Q: The target is a DUF3906 family protein from Bacillota, and the binder is a 72-residue minibinder.
Target sequence: MRRIQFACLEQTIHFTMKEDIPHDEAQHYLRLEVEEYKNRMQAKRVKHRVLEEIEQPDGTILLKIKKQYNAYPCGTYLED
Starting binder: MEIIPIKIIKVEAVVNDGDIRLRLEVQVGDNTIIFVVHFHADDDDDDDVKEIIDRIINDLINEALEIFQQQQ
Every structure and every effect on binding discussed here is computed by a structure prediction model, not measured. The first step pairs D43A with E63D. In the binder, D43 sits in a loop, where it lies against the target's R2 and forms a salt bridge with it; E63, on helix 1, forms a salt bridge with the target's K67. Could I trouble you to assess whether the pair turns this into a better or a worse binder?

A: Neither; it is predicted to stay comparable, so the starting design remains the running best. A43 makes no lasting contact with the target, while D63 keeps the salt bridge to K67. The shorter acid still carries the charge that K67 calls for, and the loop's salt bridge to R2 probably counts for little.

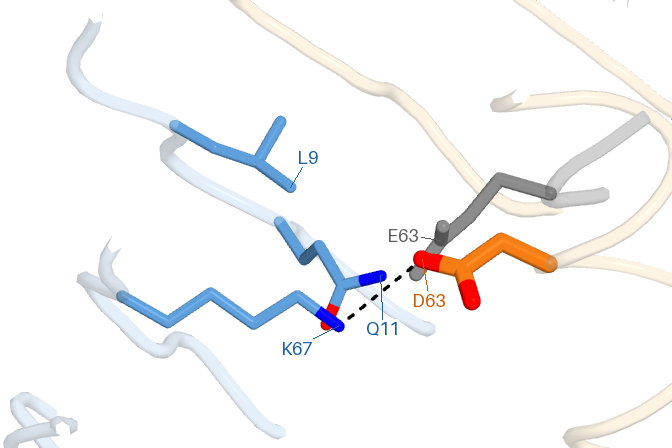
E63D on the binder's helix 1, with the old side chain in gray, the new one in orange and the target's L9, Q11 and K67 in blue. In every panel, a dashed line is a polar contact in that particular model; the text goes by what most predictions agree on, which may be fewer bonds.

Q: Next come I52L and L60T, both on helix 1. I52 rests against the target's R2 and I4, and L60 against its L9. Is this variant predicted to strengthen or weaken binding?

A: Predicted to weaken it, so neither mutation is kept. L52 still meets I4 but loses R2, and T60 has no stable contact with the target. The likely reason is that threonine, smaller and more polar, fills the space beside L9 poorly, though the two mutations aren't separated.

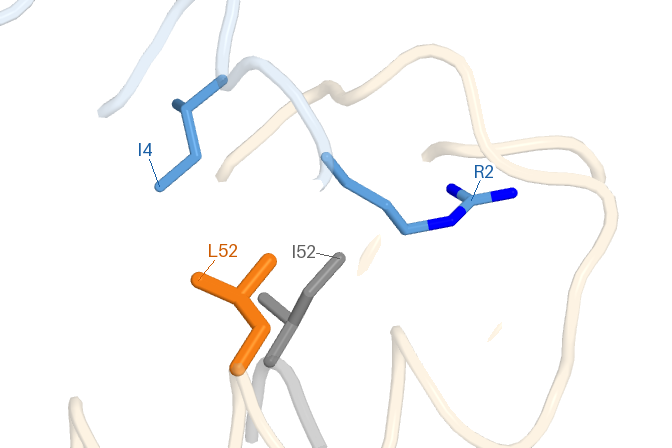
I52L on the binder's helix 1, near the target's R2 and I4.

Q: Now I34L and Q70K. I34 is on strand 3, where its backbone pairs with the target's T12; Q70, near the end of helix 1, lies against the target's R40. Would this pair make the binder better?

A: Probably not; it looks unchanged in the prediction, and the running best stands. L34 keeps the backbone pairing. K70 loses R40, plausibly because two positive charges repel, but F68 gains contacts with the target's I13 and F15, which may compensate.

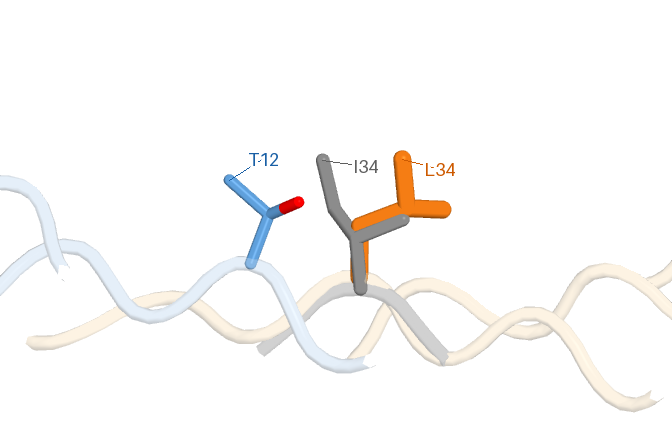
I34L on the binder's strand 3, beside the target's T12.

Q: The following step is T32I with V37L, both on strand 3. T32 pairs through its backbone with the target's H14, and V37 only grazes C8, L9 and Y69. Will the target be bound less tightly?

A: No, more tightly, according to the prediction, and both mutations carry forward. I32 keeps its backbone pairing. L37 now sits firmly against L9 and Y69, probably because leucine is larger than valine. Elsewhere, the side chain of Q70 gains a hydrogen bond to R40 and that of E63 one to Q11, so L37 can't claim all the credit.

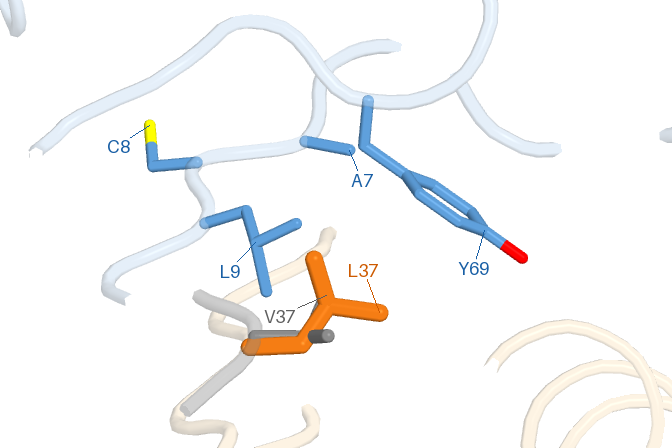
V37L on the binder's strand 3, with the target's A7, C8, L9 and Y69.

Q: From that new running best, take D42S and I56M. D42, in the loop after strand 3, pairs through its backbone with the target's R3, and its side chain hydrogen-bonds to Q5. I56, on helix 1, rests against Y69. Predict the consequence for target engagement.

A: Probably no change in engagement, so the running best stays as it is. S42 keeps the backbone pairing with R3 but loses Q5, and M56 still covers Y69. The bond to Q5 seems dispensable, perhaps because the backbone does the main work in this loop.

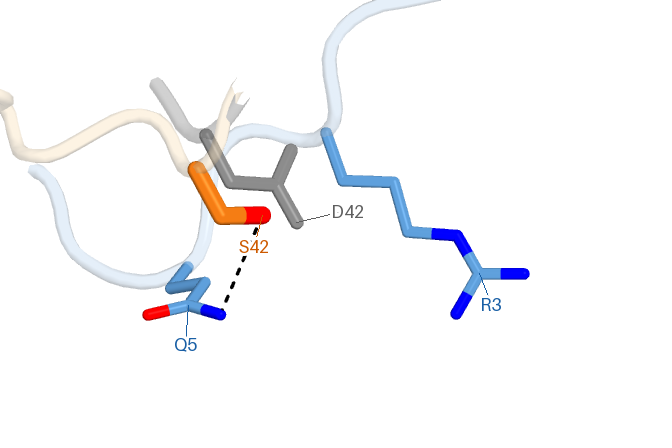
D42S in the binder's loop after strand 3, near the target's R3 and Q5.

Q: Then V36L and, once more, E63D. V36 on strand 3 pairs through its backbone with the target's E10; E63 now has both a hydrogen bond to Q11 and the salt bridge to K67. Does this make a better or a worse binder?

A: Neither; the predicted binding is comparable, and the running best is unchanged. L36 keeps the pairing and adds side-chain contact with E10, while D63 holds both Q11 and K67. Either acid seems to suit K67, since both bring a negative charge.

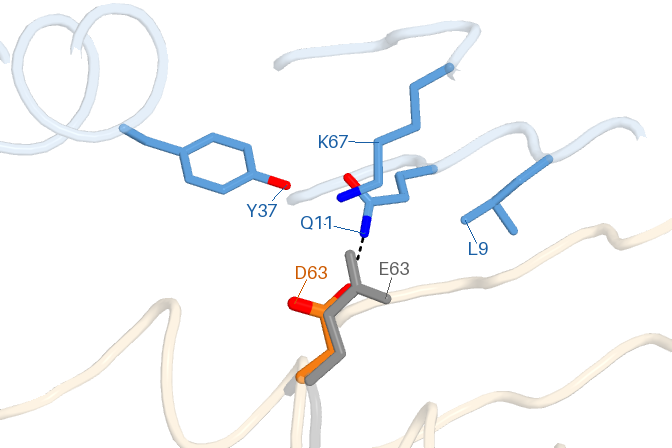
E63D on the binder's helix 1, with the target's L9, Q11, Y37 and K67.

Q: The loops are next, with D30S and D42N. D30 comes just before strand 3 and scarcely meets the target's T16; D42 has the contacts with R3 and Q5 already described. Is binding predicted to strengthen or weaken?

A: Neither; predicted binding stays about the same, and the mutations are dropped. S30 gains hydrogen bonds to T16 through both its backbone and its side chain. N42 keeps the pairing with R3 and still touches Q5, without the hydrogen bond. The contacts don't explain why the gains at T16 bring no benefit.

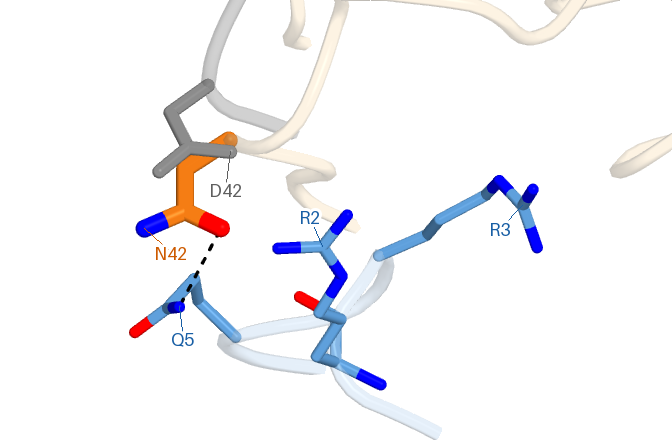
D42N in the binder's loop, near the target's R2, R3 and Q5.

Q: Back on strand 3, consider I34T with V36N. The backbones of these two residues pair with the target's T12 and E10. Would the change make the binder better?

A: Probably not; it looks unchanged, and the running best holds. Both backbone pairings survive. Since contact here runs mainly through the backbone, the side chains probably matter less, even when they turn polar.

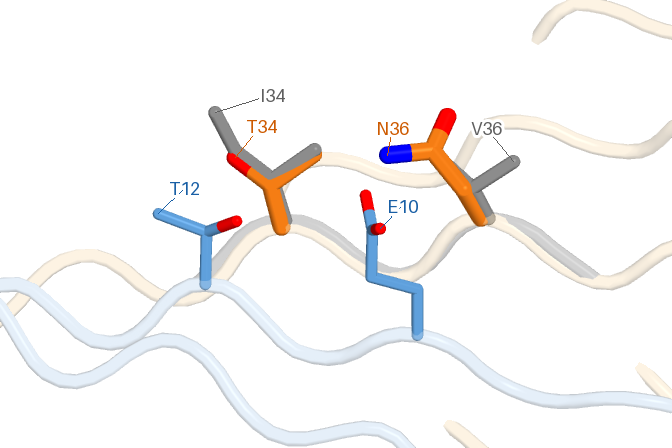
I34T and V36N on the binder's strand 3, beside the target's T12 and E10.

Q: Now H40F and I52D. H40, at the far end of strand 3, pairs through its backbone with the target's Q5 and F6 and lies against both; I52, on helix 1, rests against R2. Will the target be bound less tightly?

A: No, more tightly, the model predicts, and this pair joins the running best. F40 keeps all of H40's contacts, while D52 only skims M1 and R2. Several contacts near the start of strand 3 disappear, so the contact list doesn't account for the gain. A larger nonpolar ring at 40 and an acid near basic R2 are both plausible helps, but they aren't separated.

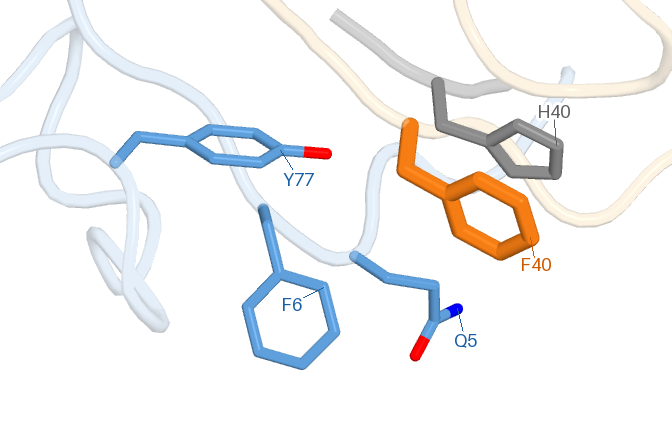
H40F on the binder's strand 3, with the target's Q5, F6 and Y77.

Q: The next step changes both ends of helix 1, with D48Y and Q71D. D48 touches the target's R2, and Q71 touches its E33. Predict the consequence for target engagement.

A: Probably weaker engagement, so the running best keeps D48 and Q71. Y48 hardly reaches R2, and D71 finds no lasting partner, although contacts return at the start of strand 3. An acid facing E33 would put like charges together, which may be part of the cost.

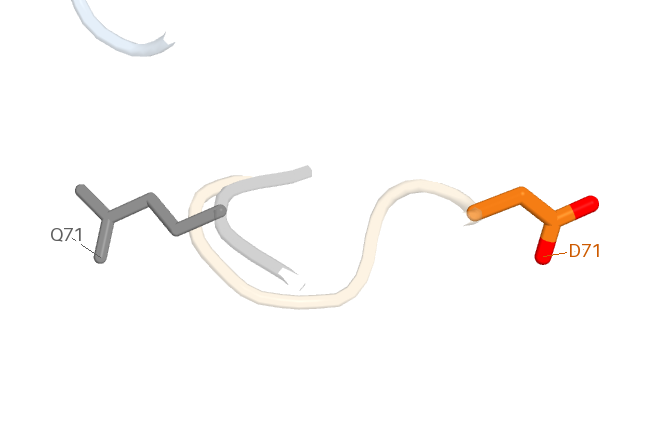
Q71D on helix 1, with the old binder laid onto the new pose; no target residue is close enough to be drawn.

Q: Positions 40 and 52 come up again, as F40V and D52Q. F40 pairs with and lies against the target's Q5 and F6; D52 sits loosely by M1 and R2. Better or worse?

A: A worse binder, by prediction, and neither mutation is kept. V40 keeps the backbone pairing but loses the side-chain contact, probably because valine is too small. Q52 actually gains a hydrogen bond to the backbone of R2, which evidently doesn't make up the difference.

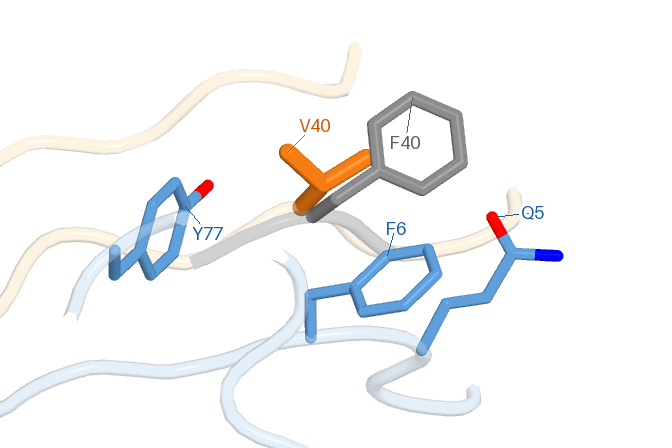
F40V on the binder's strand 3, with the target's Q5, F6 and Y77.

Q: Take D59T and L60V, neighbors on helix 1. D59 hydrogen-bonds to the target's Y69 and N70 and lies against Y69; L60 rests against L9. Is the variant predicted to strengthen or weaken binding?

A: Predicted to weaken it, by a large margin, so both are rejected. T59 still touches Y69 but loses both hydrogen bonds, and V60 loses its hold on L9. Valine's smaller side chain probably leaves space there, though the two losses can't be weighed apart.

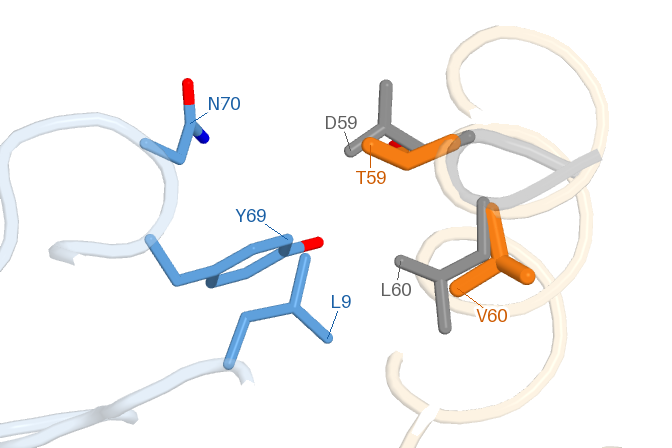
D59T and L60V on the binder's helix 1, with the target's L9, Y69 and N70.

Q: L37V and F40H would restore the starting residues at two strand 3 positions. L37 rests against the target's L9 and Y69, F40 against Q5 and F6. Would they make the binder better?

A: Probably not; it looks worse in the prediction, and L37 and F40 stay. V37 falls back to glancing contact, and H40 keeps only its backbone pairing. Both positions lose nonpolar bulk, which is the likely reason.

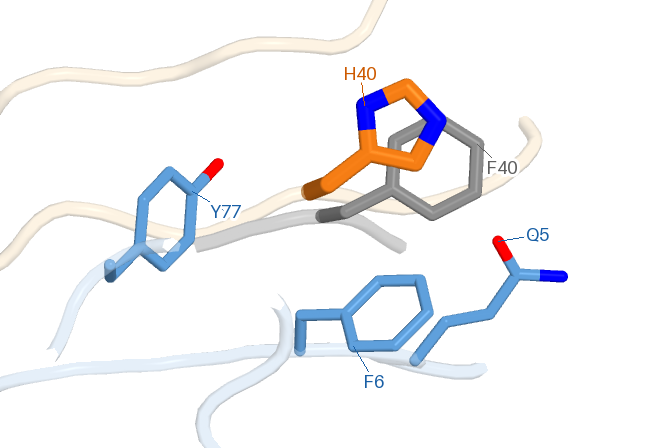
F40H on the binder's strand 3, with the target's Q5, F6 and Y77.

Q: L37V returns, this time with A41V. A41, at the end of strand 3, touches the target's I4. Will the target be bound less tightly?

A: Yes, less tightly, by prediction, and the running best stands. V41 adds contact with R3 while keeping I4, but V37 again only brushes C8, L9 and Y69. The smaller side chain at 37 is the likelier problem, though V41 isn't cleared.

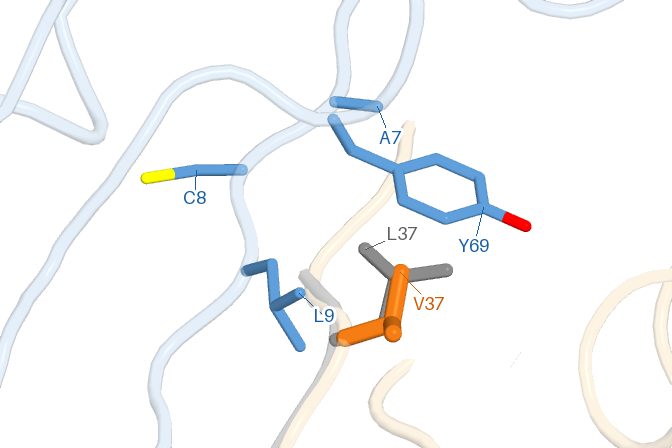
L37V on the binder's strand 3, with the target's A7, C8, L9 and Y69.

Q: Next, F35Y and L60I. F35 on strand 3 lies against the target's L9 and Q11, and L60 on helix 1 also meets L9. Predict the consequence for target engagement.

A: Probably much weaker engagement, so neither is adopted. Y35 keeps both contacts, but I60 scarcely meets L9, and I67 loses I13. Isoleucine is as nonpolar as leucine, so the difference at 60 may be one of shape.

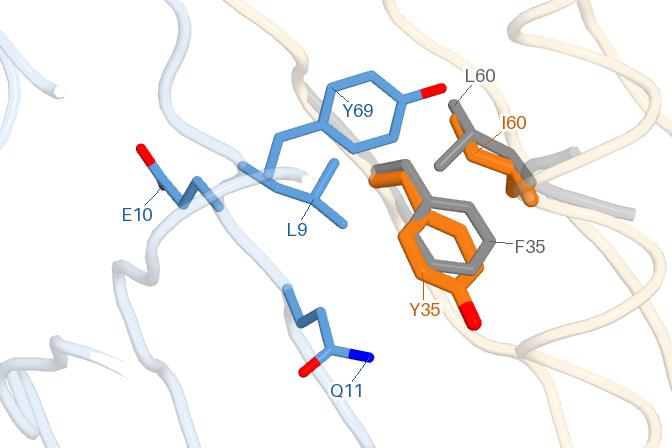
F35Y and L60I, with the target's L9, E10, Q11 and Y69.

Q: Then N31Q and R55E. N31, at the start of strand 3, is loosely near the target's H14 and T16; R55, on helix 1, is loosely near M1 and I4. Better or worse?

A: A better binder, the model predicts, and both mutations enter the running best. The side chain of Q31 now hydrogen-bonds to the backbone of H14, probably helped by its extra length. E55 has no lasting contact, and I56 loses Y69, so any contribution from 55 is unclear.

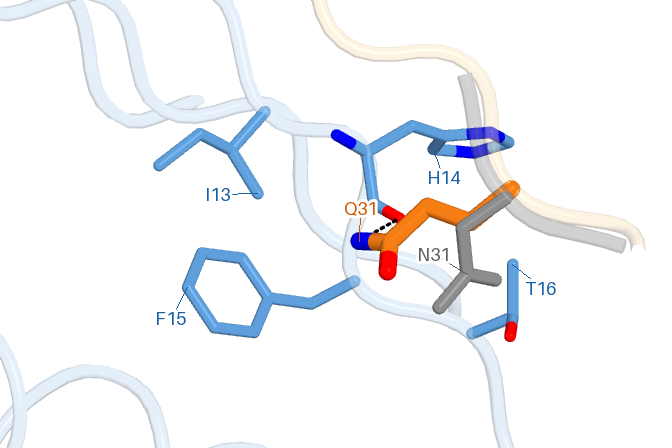
N31Q on the binder's strand 3, with the target's I13, H14, F15 and T16.

Q: Now V36T and L60Q. V36 pairs through its backbone with the target's E10, and L60 rests against L9. Is binding predicted to strengthen or weaken?

A: Predicted to weaken it, again by a large margin, so the running best is unchanged. T36 keeps its pairing and Q60 still touches L9, so the contacts don't show the cause. A polar group against nonpolar L9 is a plausible one.

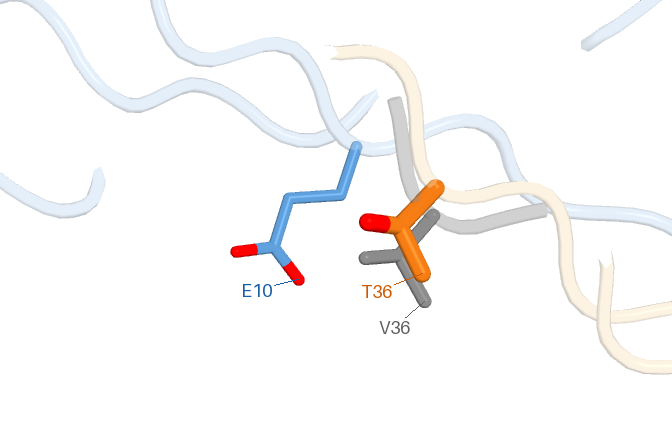
V36T on the binder's strand 3, beside the target's E10.

Q: Which design is the overall best, then?

A: The one carrying T32I, V37L, H40F, I52D, N31Q and R55E, predicted to bind far better than the start. In its final model, D52 also forms a salt bridge with the target's R3.
Final binder: MEIIPIKIIKVEAVVNDGDIRLRLEVQVGDQIIIFVLHFFADDDDDDDVKEDIDEIINDLINEALEIFQQQQ

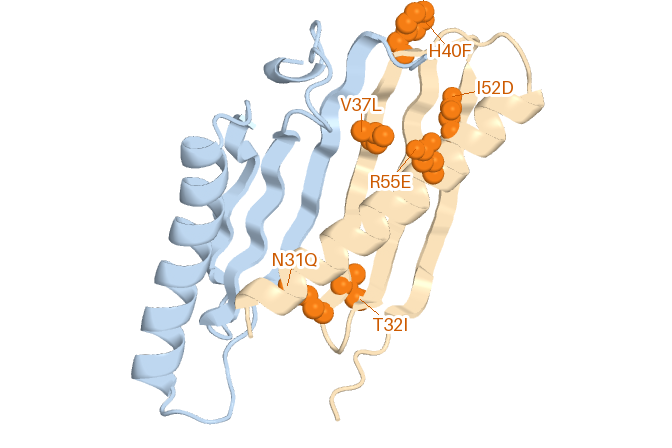
The whole complex, with the target in pale blue, the binder in pale orange and the side chains that differ from the start as orange spheres.

Q: What does this target want from a binder?

A: The predictions favor a strand that pairs with the target's stretch from Q5 to H14, backed by a helix. On the helix, position 60 wants leucine against L9: threonine, valine, isoleucine and glutamine all came out worse, though always alongside another mutation. On the strand, 37 favors leucine over valine beside L9 and Y69, and 40 favors phenylalanine over histidine or valine beside Q5 and F6. Glutamine at 31 looks useful for reaching H14.

Charge matters too. An acid at 63 suits K67, with aspartate and glutamate about equal, and an acid at 52 is reasonable near R2 and R3. D59 is worth keeping for Y69 and N70, though its value was never isolated. Positions 34 and 42 tolerate change, as does 36 at least for leucine and asparagine. What to avoid is shrinking or adding polarity to the side chains that cover L9, and, more tentatively, placing an acid near E33.